# Fitting an antibody to a mixed charged and nonpolar site on calpastatin

This largely helical site on calpastatin mixes charged side chains with nonpolar ones. An antibody has to cover the nonpolar surface while compensating any charge it takes away from water. All structures and binding effects described here are computed, not measured.

Target sequence: MKSHNLERYISAQKSVYQTALGELKSGKKQSHWMWYIFPQIQGLGYTEISKRYAIEDLEEAAEYLQHRMLGPRLILLSHVLLSLETNDAHKIFGSPDDLKLKSCMTLFSHVPGADPVFELVLKKFFNGLKDHITLKILNLQNQN

Starting antibody Fv: VH: QITLKESGPTLVKPTQTLTLTCTVSGFDTVNLLVHWIRQPPGKALEWLGVISLVVFRGYNAAFMSRLTITKDNSKNQVVLTMNNMDPVDTATYYCARDDIDDPDDFYWGQGTLVTVSS VL: DIQMTQSPSSLSASVGDRVTITCKASQDINKDAAWYQQKPGKAPKLLIYDASKRQTGVPDRFSGSGYGTDFTFTISSLQPEDIATYFCQQLYKMRQTFGQGTKLEIK

This is the structural model for those sequences.
Amino acid sequence: MKSHNLERYISAQKSVYQTALGELKSGKKQSHWMWYIFPQIQGLGYTEISKRYAIEDLEEAAEYLQHRMLGPRLILLSHVLLSLETNDAHKIFGSPDDLKLKSCMTLFSHVPGADPVFELVLKKFFNGLKDHITLKILNLQNQN
Amino acid sequence: QITLKESGPTLVKPTQTLTLTCTVSGFDTVNLLVHWIRQPPGKALEWLGVISLVVFRGYNAAFMSRLTITKDNSKNQVVLTMNNMDPVDTATYYCARDDIDDPDDFYWGQGTLVTVSS
Amino acid sequence: DIQMTQSPSSLSASVGDRVTITCKASQDINKDAAWYQQKPGKAPKLLIYDASKRQTGVPDRFSGSGYGTDFTFTISSLQPEDIATYFCQQLYKMRQTFGQGTKLEIK
Repeated sequence: MKSHNLERYISAQKSVYQTALGELKSGKKQSHWMWYIFPQIQGLGYTEISKRYAIEDLEEAAEYLQHRMLGPRLILLSHVLLSLETNDAHKIFGSPDDLKLKSCMTLFSHVPGADPVFELVLKKFFNGLKDHITLKILNLQNQN
Repeated sequence: QITLKESGPTLVKPTQTLTLTCTVSGFDTVNLLVHWIRQPPGKALEWLGVISLVVFRGYNAAFMSRLTITKDNSKNQVVLTMNNMDPVDTATYYCARDDIDDPDDFYWGQGTLVTVSS
Repeated sequence: DIQMTQSPSSLSASVGDRVTITCKASQDINKDAAWYQQKPGKAPKLLIYDASKRQTGVPDRFSGSGYGTDFTFTISSLQPEDIATYFCQQLYKMRQTFGQGTKLEIK
């Protein structure tokens, strides 16, 4: 049984989720929480923190969305982004966190039955373009 | 202080539609999930579905074809609609409030017994 | 769906006895298990959440333990008022699932 380490997200979010929500509502990320709040597929980063908080595969992404706390939080935060007047992810997140958002939304939009909000965020901030590297990683995993 | 109260008919005839309303005090729609759960007499609890503020609903696949859960935020109400009732649907119906940020914040209504018979 | 397999289905014990009920989840649910007491005609009453934490107002004789797939509920010294059905719940996923219950009776 793989991908049973969702506790890492639950523990990390305990101290940062309300700060992240408040900063996003104000339209500007001001502190360090990107890995815990908008996780990305494994294989994109080389730091220990990026590896620890990477989503292993689509199965773990699906478990994340089905989780009683983590799923609703990601959906809510994605709706907060849709409510902002700006369409410029760089103004909200800066670099490279704007690209981490793109990677996160790409990953979760590929979970079967995923909420349409993730594609709507891609449409609003990235002209509907997906993160090509995330798609490549997911395609390779699907080949086993 | 959190209260939940189910209201609606206690007797329905086979093939009729059941409508139950859950009125939820302290309605904070950001983190709130409202579940519908039933318990046939002498049997285990059976989850029917859930609704949240952020436009998602979840249903037990066994009931999807005849079950709808809706909400009216202005009235602090969540509504269960179940079509084509059958005597096997006789049960106590509960709504439950679930605050996803608080692990001890899962509160049950008193329940209402719904009997389905001719 | 996460199945919660509870045992035993019924139990007879004497006042003062230690009572143990177990629940096994079909997949790892971390600590996200709860235990309830239910008396006839009443709503379930939460006793234990997060596998091991007592809800406010719950007597010290009630306890829980476990992590992952195996969970245990214990009444350290059975009292007459503890006659009820007890069941577990998983709260790991948004879909709630419940054990089938243990009917506890006094000998």

Numbering is sequential along each chain, and residues labelled heavy-chain or light-chain belong to the antibody. Each candidate is made from, and compared with, the best design so far, called the reference.

## Light-chain arginine in place of Lys93, isoleucine in place of Met94

Light-chain Lys93 hydrogen-bonds to target Gln66, while Met94 pairs backbones with Gln66 and rests on target Pro72. With both mutations, predicted affinity increases, and this candidate becomes the reference.

Arginine adds a salt bridge to target Glu63, and isoleucine spreads its packing across target Gln66, His67, Arg68 and Pro72. Either could contribute.

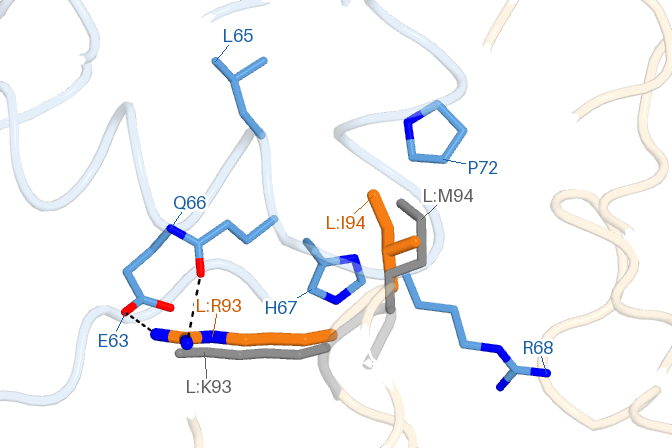
Light-chain arginine in place of Lys93 and isoleucine in place of Met94 (old side chains gray, new orange), with target Glu63, Gln66, His67, Arg68 and Pro72 in blue. Each close-up shows one of several predicted models, with close polar atoms joined by dashes; the text follows the consensus of the predictions, so the two can differ.

## Heavy-chain lysine in place of Asp98

Heavy-chain Asp98 forms a salt bridge with target Arg68. Lysine here is predicted to weaken binding. It brings two positive charges together, a likely penalty even though light-chain Asp32 now pairs with the arginine.

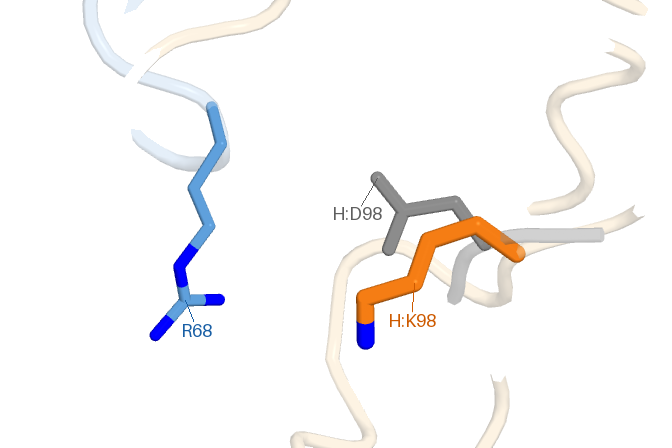
Heavy-chain lysine in place of Asp98, with target Arg68.

## Heavy-chain glutamate in place of Asp98

This mutation lengthens the acid facing target Arg68 by a methylene group. Predicted affinity decreases.

The salt bridge survives, but heavy-chain Asp101 loses its own with target Arg73 as other contacts form. Accommodating the longer side chain may shift the loop.

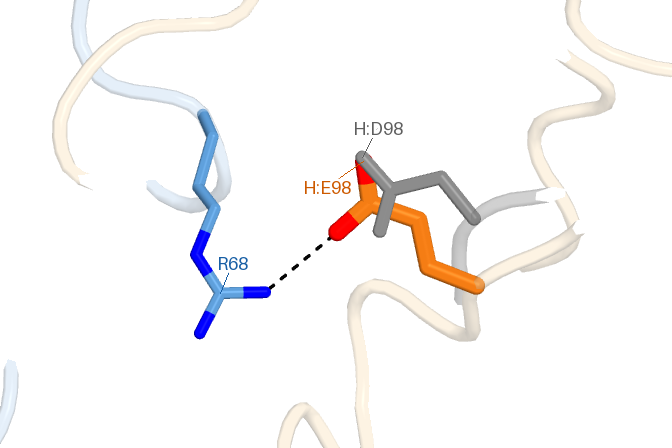
Heavy-chain glutamate in place of Asp98, with target Arg68.

## Heavy-chain proline in place of Val55

Heavy-chain Val55, in CDR-H2, lies against target His79. By the model, the proline candidate is more likely to bind, and it becomes the reference.

Proline keeps that contact. Heavy-chain Val54, Leu33 and Asn31 now engage target His79, Pro72 and Tyr17, respectively, though the salt bridge to target Arg73 is lost. Proline's restricted backbone may help seat the neighbouring residues.

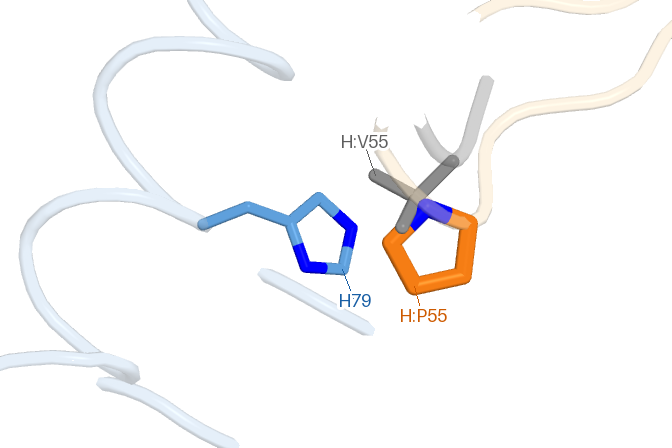
Heavy-chain proline in place of Val55, with target His79.

## Heavy-chain tyrosine in place of Val30, arginine in place of Asp98

Heavy-chain Val30 grazes target Leu21, Lys25 and Leu76, while Asp98 pairs with target Arg68. Predicted affinity decreases sharply.

Tyrosine settles against Leu76, arginine puts a like charge beside Arg68, and the contacts that arrived with proline disappear. Repulsion is a plausible cause, but the two mutations' effects cannot be separated.

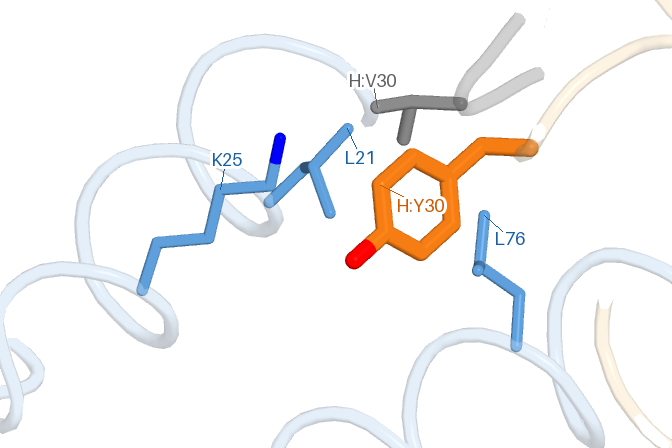
Heavy-chain tyrosine in place of Val30, with target Leu21, Lys25 and Leu76.

## Heavy-chain phenylalanine in place of Asp102

Heavy-chain Asp102 only brushes target Met69. With phenylalanine, predicted affinity is about the same, and the reference stands. The ring hardly reaches target Arg68, so it probably buries little surface, while contacts elsewhere come and go.

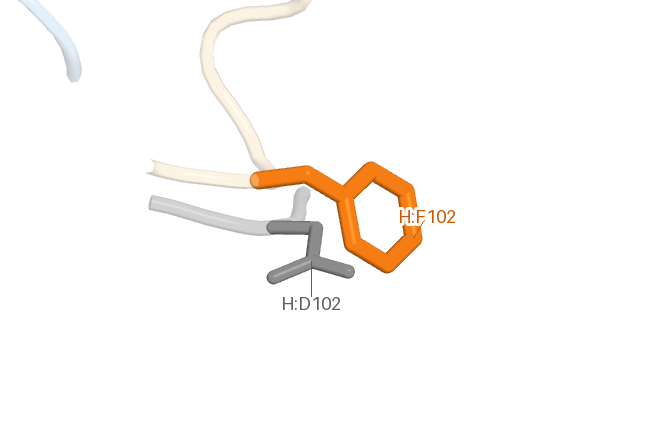
Heavy-chain phenylalanine in place of Asp102, with no target residue close enough to draw.

## Heavy-chain threonine in place of Asn31, alanine in place of Asp105

Heavy-chain Asn31 hydrogen-bonds to target Tyr17, and Asp105 has a backbone hydrogen bond with target Arg68. Predicted binding is essentially unchanged, and neither mutation is kept.

Threonine and alanine only skim target Leu76 and Arg68, respectively. The lost bonds may be worth little more than bonds to water.

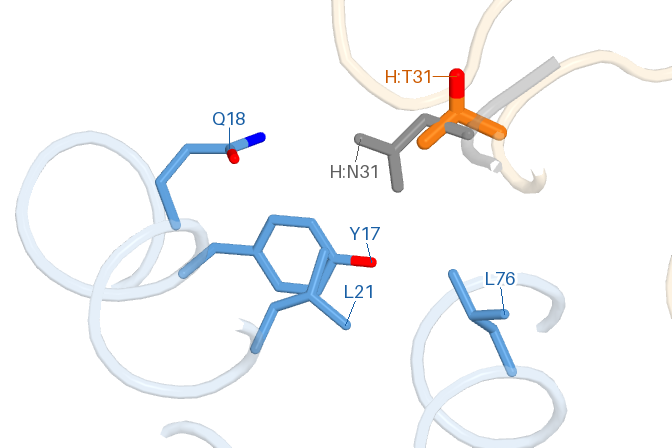
Heavy-chain threonine in place of Asn31, with target Tyr17, Gln18, Leu21 and Leu76.

## Light-chain aspartate in place of Leu91

Light-chain Leu91 lies against target Arg68. An acid here makes the candidate less likely to bind, by the model.

Aspartate still touches Arg68 and makes a backbone hydrogen bond with it, but no salt bridge. The cost may come from partly burying an unpaired charge.

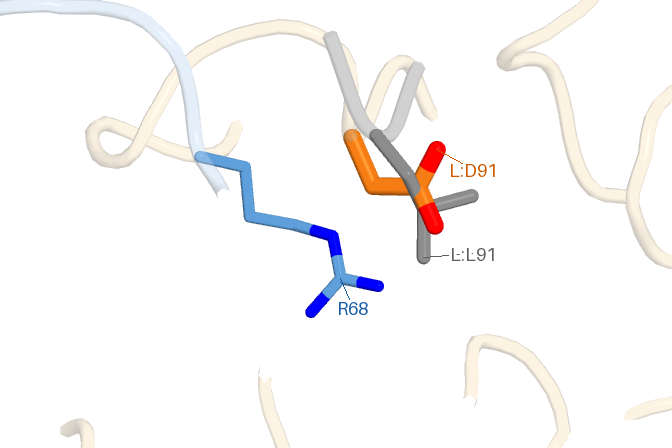
Light-chain aspartate in place of Leu91, with target Arg68.

## Light-chain lysine in place of Arg93

Light-chain Arg93 pairs with target Glu63 and hydrogen-bonds to target Gln66. Restoring lysine, with light-chain Ile94 retained, is predicted to weaken binding.

Lysine holds Gln66 but loses the salt bridge. This isolates a benefit of arginine, perhaps from the reach of its broad guanidinium group.

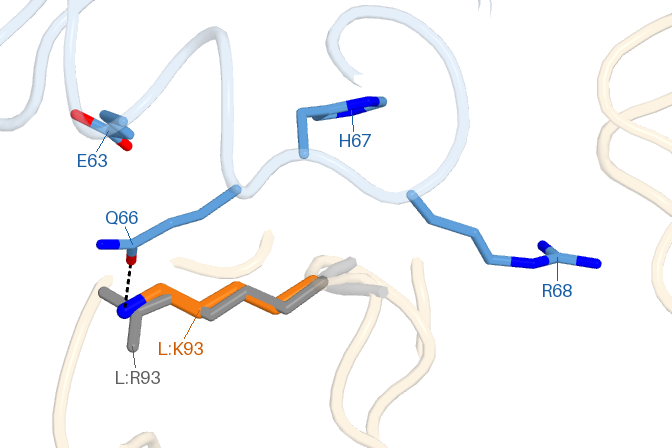
Light-chain lysine in place of Arg93, with target Glu63, Gln66, His67 and Arg68.

## Light-chain serine in place of Tyr92

Light-chain Tyr92 rests on target His67 and pairs backbones with target Arg68. Serine brings a large decrease in predicted affinity.

The backbone bond remains, but the His67 packing goes and heavy-chain contacts rearrange. The aromatic ring appears to supply support that a small side chain cannot.

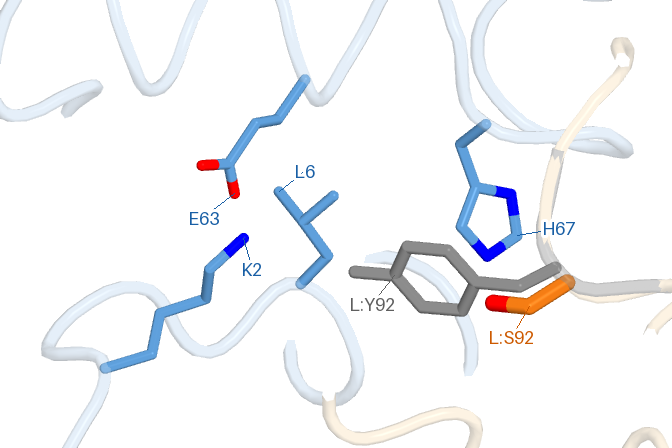
Light-chain serine in place of Tyr92, with target Lys2, Leu6, Glu63 and His67.

## Heavy-chain tyrosine in place of Asn31

Heavy-chain Asn31 both touches and hydrogen-bonds to target Tyr17. With tyrosine, predicted affinity decreases.

The new side chain meets target Leu21 and Leu76 and hydrogen-bonds to Lys25, while heavy-chain Asp105 loses its bond to target Arg68. The threonine candidate gives up the same Tyr17 and Arg68 bonds without evident cost, so bulk is the likelier problem.

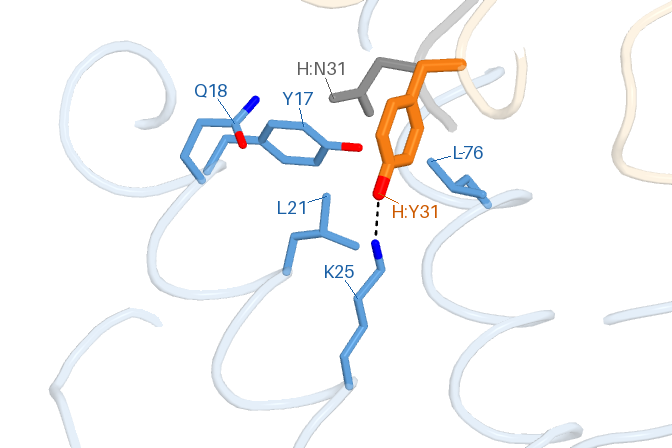
Heavy-chain tyrosine in place of Asn31, with target Tyr17, Gln18, Leu21, Lys25 and Leu76.

## Heavy-chain valine in place of Asp98

A branched, nonpolar residue replaces the acid paired with target Arg68. The model makes this candidate less likely to bind.

Valine finds no lasting target contact. Light-chain Asp32 takes up a salt bridge to Arg68, apparently an inadequate substitute.

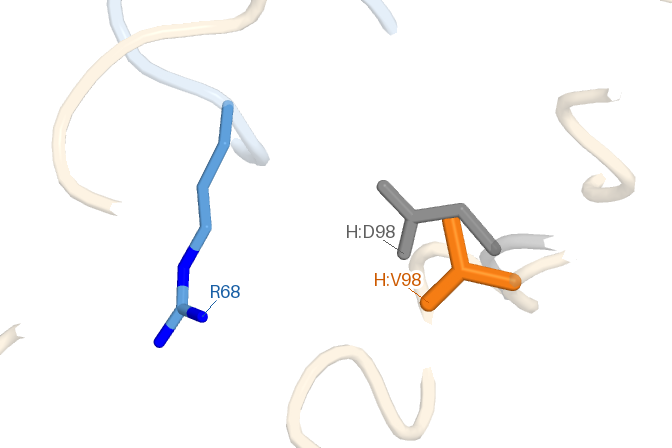
Heavy-chain valine in place of Asp98, with target Arg68.

## Heavy-chain glycine in place of Asp98

This mutation removes the side chain that pairs with target Arg68. It is predicted to weaken binding greatly.

Glycine has no stable hold on the target, and some heavy-chain contacts with target Tyr17, Pro72 and His79 vanish. Added loop flexibility may compound the missing charge.

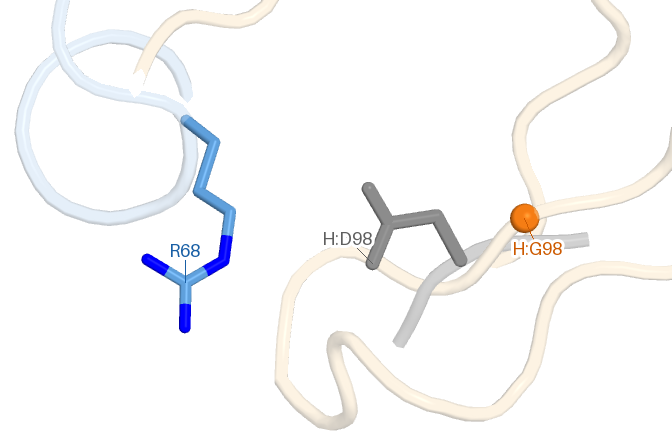
Heavy-chain glycine in place of Asp98, with target Arg68.

## Heavy-chain asparagine in place of Asp101

In the reference, heavy-chain Asp101 sits against target Tyr17 and Gln18 and hydrogen-bonds to the latter. Predicted affinity increases with asparagine, and the mutation is kept.

The contacts are unchanged and do not explain the gain. With the salt bridge to target Arg73 already absent, a neutral amide may simply cost less to remove from water.

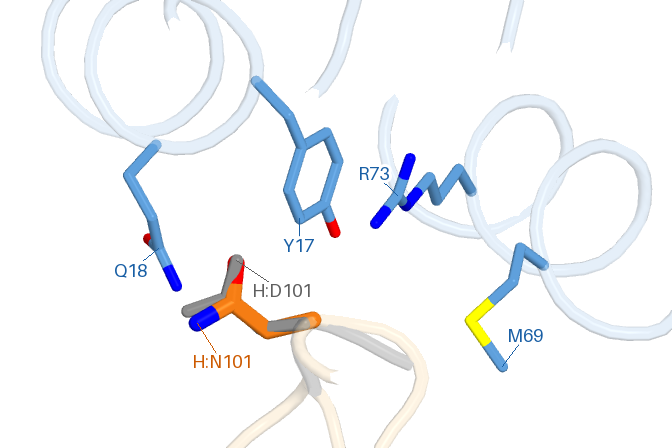
Heavy-chain asparagine in place of Asp101, with target Tyr17, Gln18, Met69 and Arg73.

## Heavy-chain Pro55 and Asn101 with light-chain Arg93 and Ile94

The best design overall carries these four mutations. By the model, it is far more likely to bind than the starting antibody, and its interface is predicted with confidence.

Final sequence: VH: QITLKESGPTLVKPTQTLTLTCTVSGFDTVNLLVHWIRQPPGKALEWLGVISLVPFRGYNAAFMSRLTITKDNSKNQVVLTMNNMDPVDTATYYCARDDINDPDDFYWGQGTLVTVSS VL: DIQMTQSPSSLSASVGDRVTITCKASQDINKDAAWYQQKPGKAPKLLIYDASKRQTGVPDRFSGSGYGTDFTFTISSLQPEDIATYFCQQLYRIRQTFGQGTKLEIK

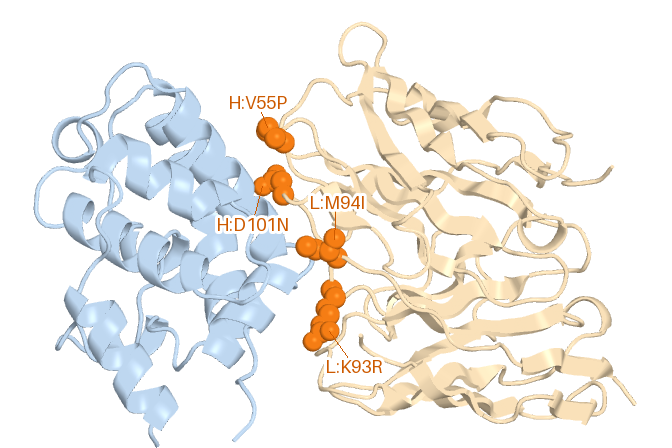
The whole final complex, with the target pale blue, the antibody pale orange and the mutated side chains as orange spheres.

The predictions favor an interface built around target Arg68. Heavy-chain position 98 wants the short acid aspartate, light-chain 91 prefers nonpolar leucine to another acid, and light-chain 92 benefits from an aromatic ring against target His67. Arginine is preferred over lysine at light-chain 93, beside target Gln66, although its Glu63 salt bridge is absent from the final model. Light-chain Ile94 fits alongside, but is never tested alone.

Nonpolar heavy-chain residues, including Val54, Pro55, Phe56 and Ile100, cover target Pro72, Ile75, Leu76 and His79. The model favors proline at heavy-chain 55 and a neutral amide at 101, and finds no gain from a ring at 102. It argues against a bulky ring at heavy-chain 31, against shrinking light-chain Tyr92, and against lengthening, neutralizing or reversing the charge of heavy-chain Asp98.